The target is the aminoglycoside 6-adenylyltransferase of Methylomusa anaerophila, and the binder is an 89-residue minibinder. Every structure and binding outcome here is computed, not measured.

Target: MFCLIKTTAAGFCRPCLPPAISTGISSRPRHSFFYSCCNNFWWCLNNVAKGIARDELPYVMHMLNEVVRAELHYMIEWYIGIQHGFNLSTGKNGKYFKQYLPPELYAQYAATYSGSNYTDIGTAVDVMCDLFHTIALAVAAHFDFIYRQEEEDGMREYLRMVKE

Starting design: MTLKEILEKAGVEVDDEFFVDISPMQVLAKKDKDGNPKGVALARVVSADGSNAKILMFSPEQSKRLFDIVKENGLSDDDDNLDIDIDFF

Modelled complex:
């Protein structure tokens, strides 16, 4: 019975995440913010994959480019903070990412965008996963956070399974 | 049936810090055209204070047991239930 009762534990999803998009200012991450960001990024990819399988394009694009991308942006902002100092403006909605990211990472970031073709969306998701992995490891290494690789591995296996 | 009991019957161990009687758990499982579970399943469980979450991956055998338990106990996802939401495609 109570497993059917929807209670939003709104605090567990993003209780401690800073409103980085609204401020455009890179802040030092807390340990719990890093874990929540990683957890939300990997988990919410399930909605993208299922939306593709169900041919629900508007839902897919929303989940990918609004929900999942927000977590990618938080991680990028932390990465920029490590490289250039915290309390730095990364610009509203990533406006200054090109200015602060190394050219190869910015090229990778740009490749996370696609049109509406599901094959191209799938390729963009793969790029986004690789980028997130790379920068999340760098952030974790800098702050001595543990990156939970098994969560990534589980979700990547699930995504592969959904394509088949 | 509590979340802990469901996971134990499916053969899944989760650290005590991630179990409470009331916890938002979402379960993802692929299902073939005949309605049988196929491949792995994932679950997201949350600590009691909401400060942490964990993604669990179930073996195909555990996924089958989990599916059977949820179905037998009327816990299957109908629409927007997020506490124990088994989502198939």

The binder lays its strands across the target's helices. Its Gln26, Leu28, Arg44 and Ile55 surround the target's Trp43, while its Leu42 rests on the target's Gly154, Met155 and Tyr158. Binder Asp87 forms salt bridges with target Lys50 and Arg54. All mutations are in the binder.

## Mutant 1: I55V, F89I

Ile55 packs against target Trp42, Trp43 and Glu151, while Phe89 only grazes the target. With I55V and F89I, the binder is expected to bind less tightly. No reliable pose emerges. Valine's shorter reach toward the tryptophans may matter, but the mutations are not separated.

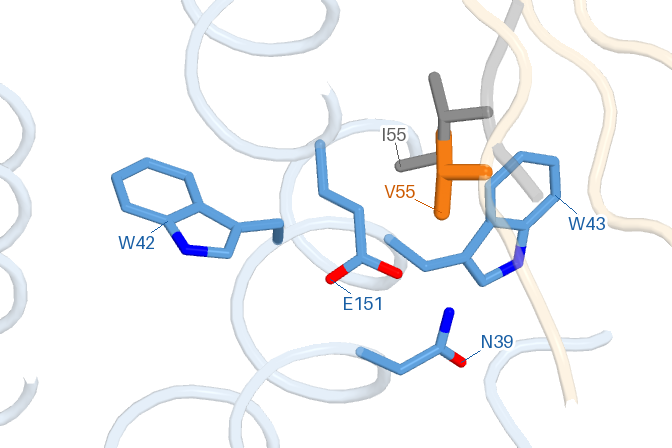
I55V beside target Asn39, Trp42, Trp43 and Glu151, with the old side chain gray, the new one orange and target residues blue. Throughout, dashed lines are the polar contacts of just the one model drawn; the text goes by what most predictions agree on, which may be fewer bonds.

## Mutant 2: K30F, R44M, D83R

Lys30 hydrogen-bonds to the target backbone at Met161 and Glu164, Arg44 to target Asn39 and Asn40, and Asp83 has no lasting contact. Relative to the best design so far, K30F, R44M and D83R greatly weaken the predicted association. The binder cannot be placed confidently. Neither phenylalanine nor methionine can donate those hydrogen bonds, a possible cause.

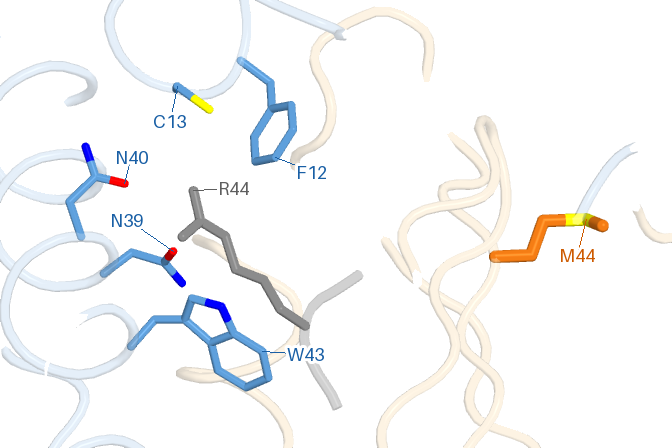
R44M, overlaid on the earlier pose, near target Asn39, Asn40 and Trp43.

## Mutant 3: L42M, R44Q

Leu42 lies on target Gly154, Met155 and Tyr158, and Arg44 on target Trp43. Of the two, the best design so far and the L42M, R44Q variant, the better predicted binder is the former. The variant's pose is uncertain. Flexible methionine may fill leucine's space less well, though either mutation could be responsible.

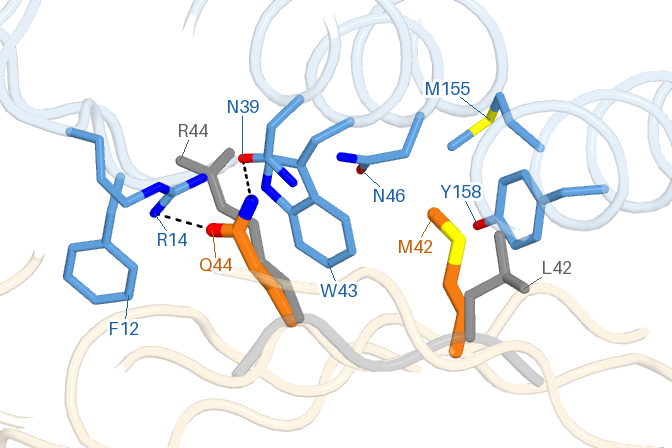
R44Q and L42M near target Asn39, Trp43, Met155 and Tyr158.

## Mutant 4: F89V

The terminal Phe89 brushes target Lys50, Ala53 and Arg54. There is reason to expect that F89V makes binding neither stronger nor weaker. Val89 finds no steady partner, and the pose shifts, taking binder Val40 off target Met161. The ring apparently contributes little at this stage.

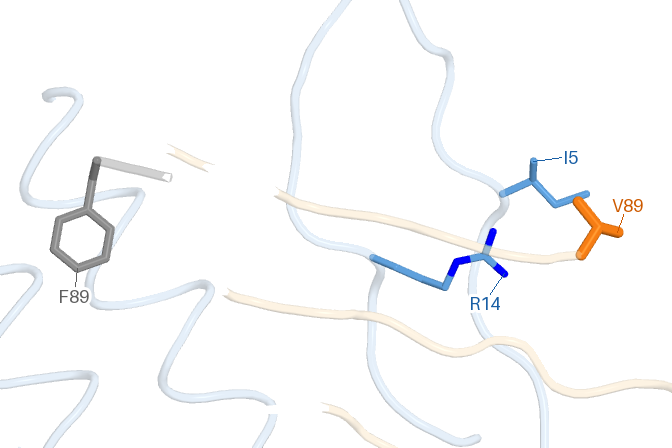
F89V, with the old binder overlaid on the new pose, and target Ile5 and Arg14.

## Mutant 5: I22F, A29G

Ile22 touches target Phe2, and Ala29 skims target Tyr158. The predicted affinity of the I22F, A29G variant comes out about even with the best design so far. Neither new residue holds a contact, and binder Lys30 loses its hydrogen bonds as the pose moves, suggesting these peripheral interactions are dispensable. The starting design stays.

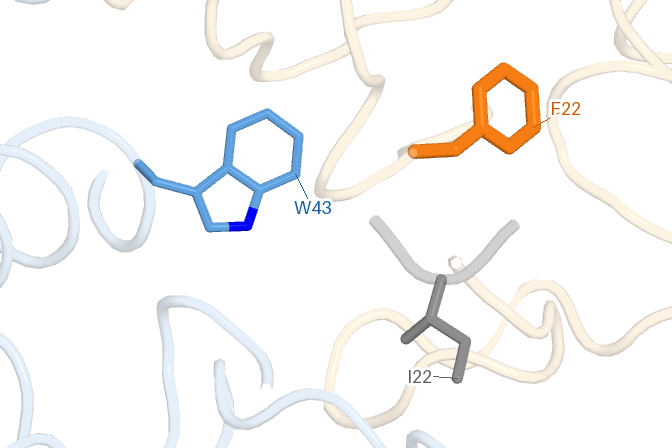
I22F, with the old binder overlaid on the new pose, and target Trp43.

## Mutant 6: L28S

Leu28, on the first strand, packs against target Trp43, Asn46 and Tyr158. Predicted binding strength for the L28S variant seems lower than for the best design so far. No dependable pose is found. Small, polar serine probably leaves the space between the two aromatic rings unfilled.

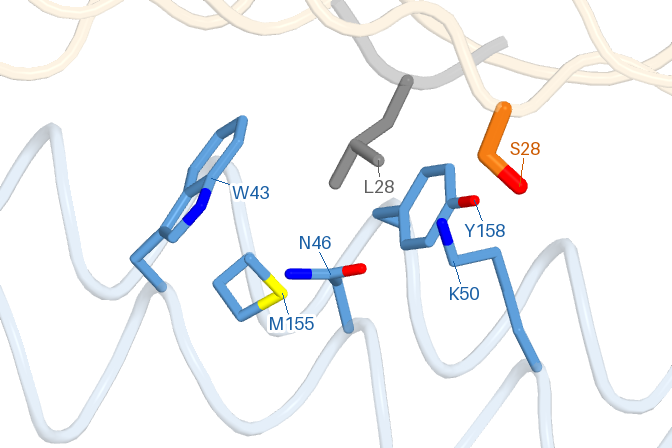
L28S, overlaid on the earlier pose, with target Trp43, Asn46 and Tyr158.

## Mutant 7: V40P, R44Q, N52S

Val40 touches target Met161, Arg44 hydrogen-bonds to target Asn39 and Asn40, and Asn52 to target Arg148. With V40P, R44Q and N52S, the binder is expected to bind more tightly, and all three are carried forward.

Pro40 stays on target Met161, Gln44 hydrogen-bonds to target Asn39 and Trp43, and Ser52 has no steady contact. In the shifted pose, binder Leu42 reaches target Trp43, while binder Gln26 loses its hydrogen bond there and Lys30 leaves target Met161. Proline may stiffen its loop, but no mutation can be credited alone.

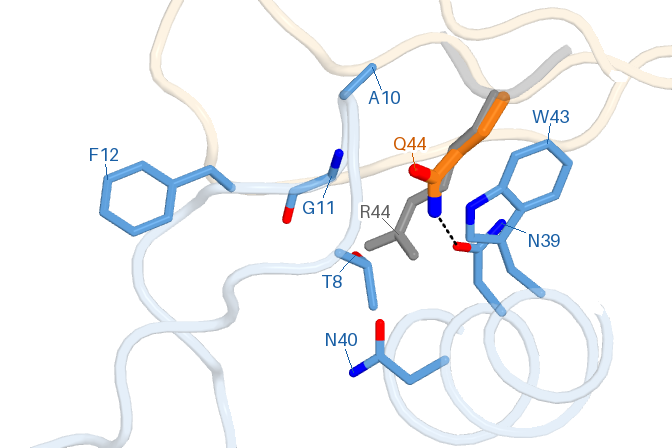
R44Q beside target Asn39, Asn40 and Trp43.

## Mutant 8: V46F, F89I

Val46 has no regular partner, and Phe89 now rests on target Val162. Relative to the best design so far, V46F and F89I do not appreciably alter the predicted association, and neither is kept. Phe46 meets target Arg14, Ile89 stays on target Val162, and binder Lys30 regains target Met161. More contacts evidently need not mean a better design.

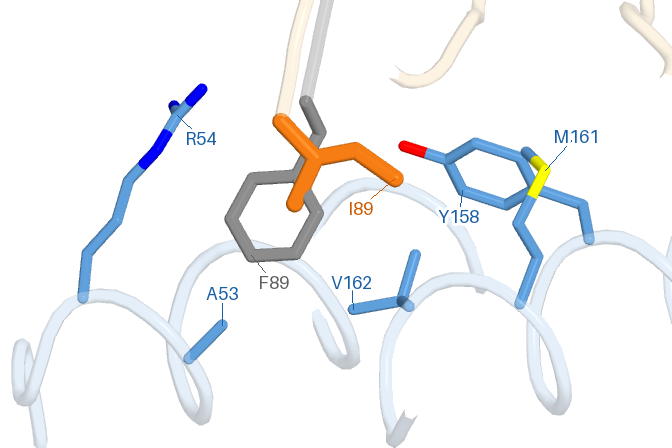
F89I near target Tyr158, Met161 and Val162.

## Mutant 9: L28Y

Leu28 still spans target Trp43, Asn46 and Tyr158. Of the two, the best design so far and the L28Y variant, the better predicted binder is the former. Tyr28 retains only target Asn46. The binder shifts and gains contacts elsewhere, but its Leu42 leaves target Gly154 and its Gln44 loses the hydrogen bond to target Trp43. The ring seems too bulky for leucine's place.

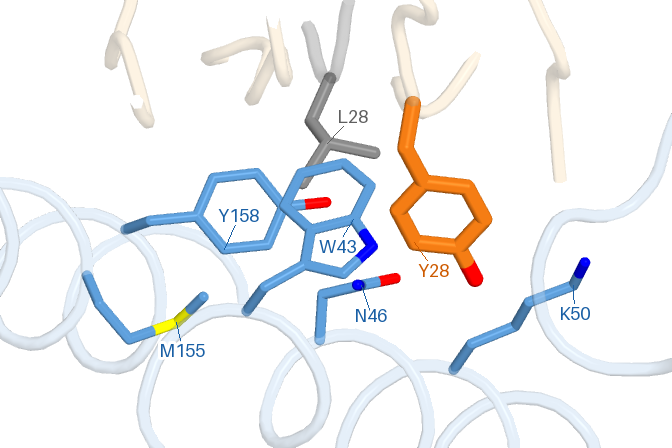
L28Y among target Trp43, Asn46, Lys50 and Tyr158.

## Mutant 10: Q26I, L28N

Gln26 and Leu28 both lean on target Trp43. There is reason to expect that Q26I with L28N makes binding weaker. The binder adopts a different pose, with Ile26 lacking a steady partner and Asn28 making a backbone hydrogen bond to target Arg54. Asparagine is near leucine's size, so its polarity may be the problem, though Q26I could contribute.

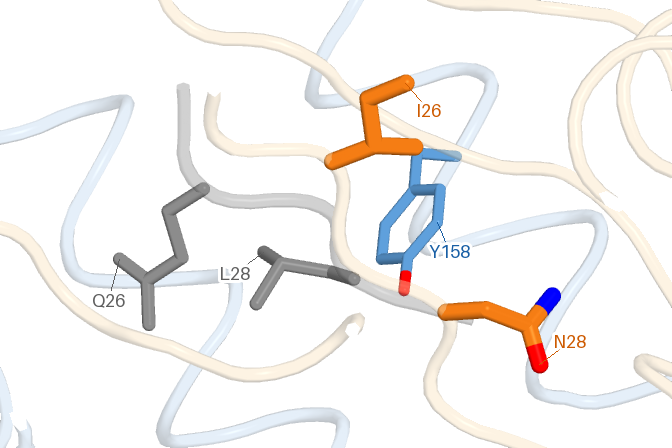
L28N and Q26I, with the old binder overlaid on the new pose, and target Tyr158.

## Mutant 11: F88Q, F89I

Phe88 grazes target Arg54, and Phe89 touches target Val162. The predicted affinity of the F88Q, F89I variant comes out behind the best design so far. Its placement is unreliable. F89I was tolerated in mutant 8, so suspicion falls on F88Q, although that residue's faint contact does not explain the loss.

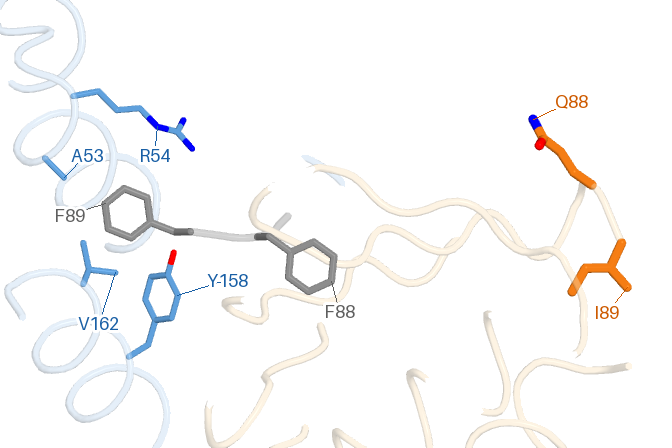
F89I and F88Q, overlaid on the earlier pose, near target Arg54, Tyr158 and Val162.

## Mutant 12: Q26R, L42D, V46I

Gln26 touches target Trp43, Leu42 packs on target Trp43, Gly154 and Met155, and Val46 has no stable contact. Predicted binding strength for the Q26R, L42D, V46I variant seems far lower than for the best design so far. No credible pose results. Burying aspartate's charge in a nonpolar patch is a plausible cause, though it is not tested alone.

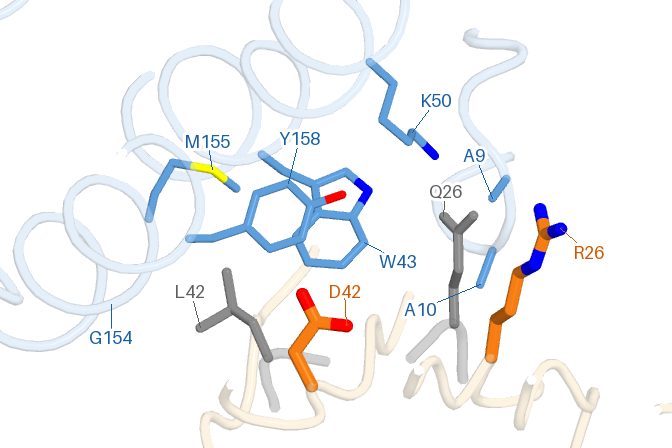
L42D and Q26R, overlaid on the earlier pose, near target Trp43, Gly154, Met155 and Tyr158.

## Mutant 13: P40Y, A43Y, Q44F

Pro40 sits on target Met161, Ala43 skims target Trp43, and Gln44 hydrogen-bonds to target Asn39 and Trp43. With P40Y, A43Y and Q44F, the binder is expected to bind far less tightly. The pose is unresolved. The added rings may crowd the interface, and phenylalanine cannot replace glutamine's hydrogen bonds.

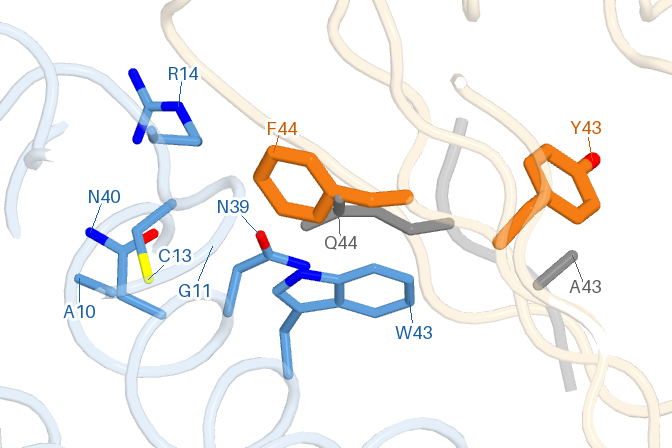
Q44F and A43Y near target Asn39, Asn40 and Trp43.

## Mutant 14: K54R

Lys54, on the third strand, lightly touches target Asn39, Arg148 and Glu151. Relative to the best design so far, K54R strengthens the predicted association, and it is carried forward. The binder's new Arg54 packs against target Arg148, and the adjusted pose brings binder Ile55 onto target Trp42. Arginines can stack their flat guanidinium groups despite sharing a charge, which may help here.

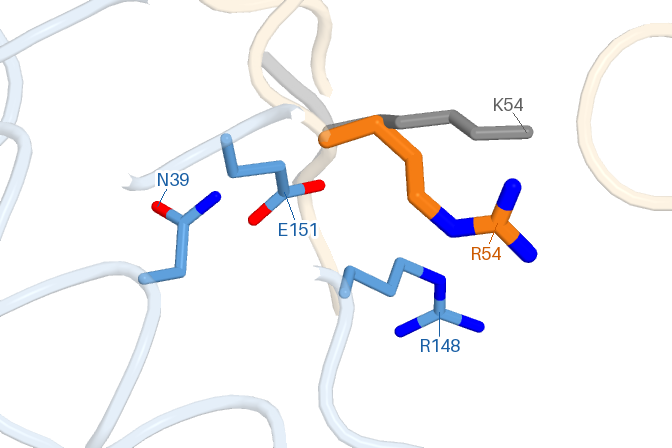
K54R beside target Asn39, Arg148 and Glu151.

## Mutant 15: L28F, I55V

Leu28 contacts target Trp43, Asn46 and Tyr158, and Ile55 contacts target Asn39, Trp42, Trp43 and Glu151. Of the two, the best design so far and the L28F, I55V variant, the better predicted binder is the former, by a wide margin. No trustworthy pose appears. Enlarging one side chain and shortening the other may spoil the fit around target Trp43, consistent with mutants 1 and 9.

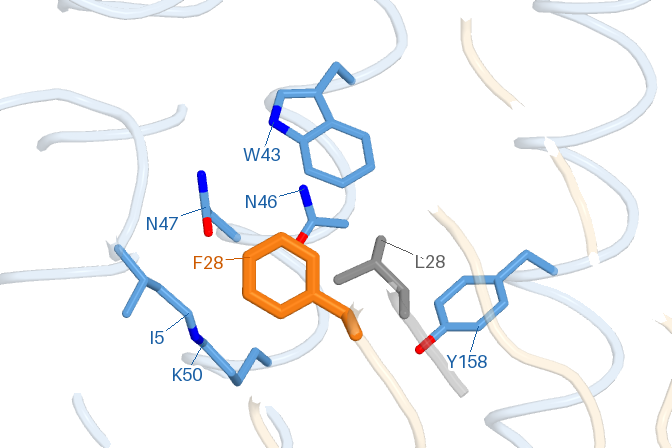
L28F near target Trp43, Asn46 and Tyr158.

## Mutant 16: P24N, Q44R

Pro24 packs on target Phe12, while Gln44 hydrogen-bonds to target Asn39 and lies on Trp43. There is reason to expect that P24N with Q44R makes binding stronger, and both are carried forward. Asn24 just brushes target Arg14, and binder Val46 leaves target Phe12 as the pose shifts. The restored Arg44 bonds to both target Asn39 and Asn40 while staying on Trp43. Its longer reach may explain the gain, but P24N could share the credit.

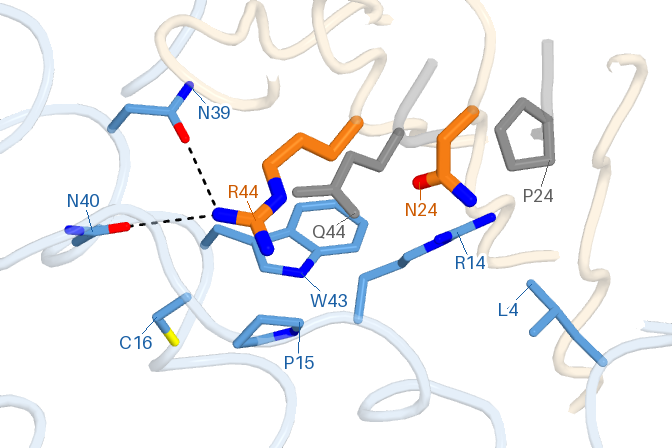
Q44R and P24N near target Arg14, Asn39, Asn40 and Trp43.

## Mutant 17: Q26F, P40V

Gln26 rests on target Trp43, and Pro40 on target Met161. The predicted affinity of the Q26F, P40V variant comes out far behind the best design so far.

Phe26 spreads over target Trp43, Asn46 and Lys50, and Val40 keeps target Met161. Binder Lys30 and Asp85 gain contacts, but binder Leu28 loses target Trp43 and Asn46, and binder Ala53 loses its backbone hydrogen bond to target Asn39. The ring may displace the leucine, though removing proline could also matter.

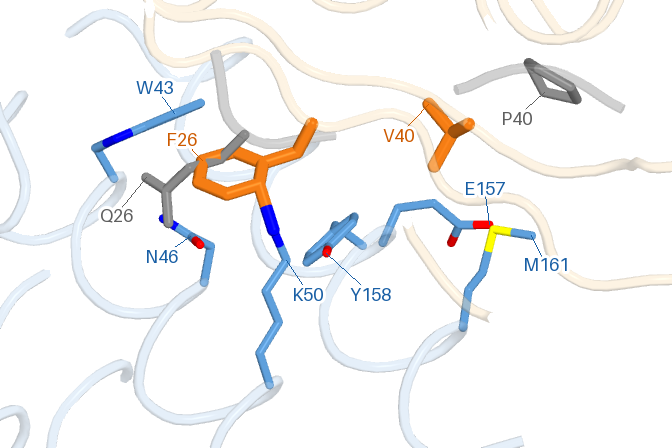
Q26F and P40V, with the old binder overlaid on the new pose, near target Trp43, Asn46, Lys50 and Met161.

## What the target wants

The best design overall is mutant 16, which differs from the start by P24N, V40P, N52S and K54R. It is predicted to bind far better than the starting design, with a confidently modelled interface.

Final design: MTLKEILEKAGVEVDDEFFVDISNMQVLAKKDKDGNPKGPALARVVSADGSSARILMFSPEQSKRLFDIVKENGLSDDDDNLDIDIDFF

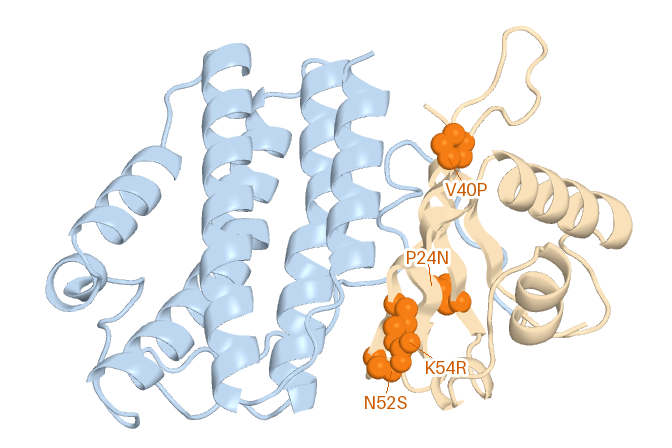
The final complex, with the target pale blue, the binder pale orange and side chains that differ from the start as orange spheres.

The predictions favor a close-fitting aliphatic cluster of binder Leu28, Leu42 and Ile55 around target Trp43, extending to target Trp42 and Tyr158. Leu28 has the clearest support, since both smaller and larger replacements fare worse on their own.

Around that cluster, they favor binder Gln26 against target Trp43, a hydrogen-bonding side chain such as arginine at binder position 44 for target Asn39 and Asn40, and arginine at binder position 54 against target Arg148. Binder Pro40 on target Met161 and the salt bridges from binder Asp87 to target Lys50 and Arg54 complete the edges, though neither is tested alone. Binder positions 22 and 89 appear more tolerant.

The predictions argue against aromatic or polar residues at binder position 28. Less directly, because the mutations come in groups, they disfavor a ring at 26, a charge at 42, a nonpolar residue at 44 and a shorter side chain at 55. New peripheral contacts do not appear to compensate for disturbing the fit around target Trp43.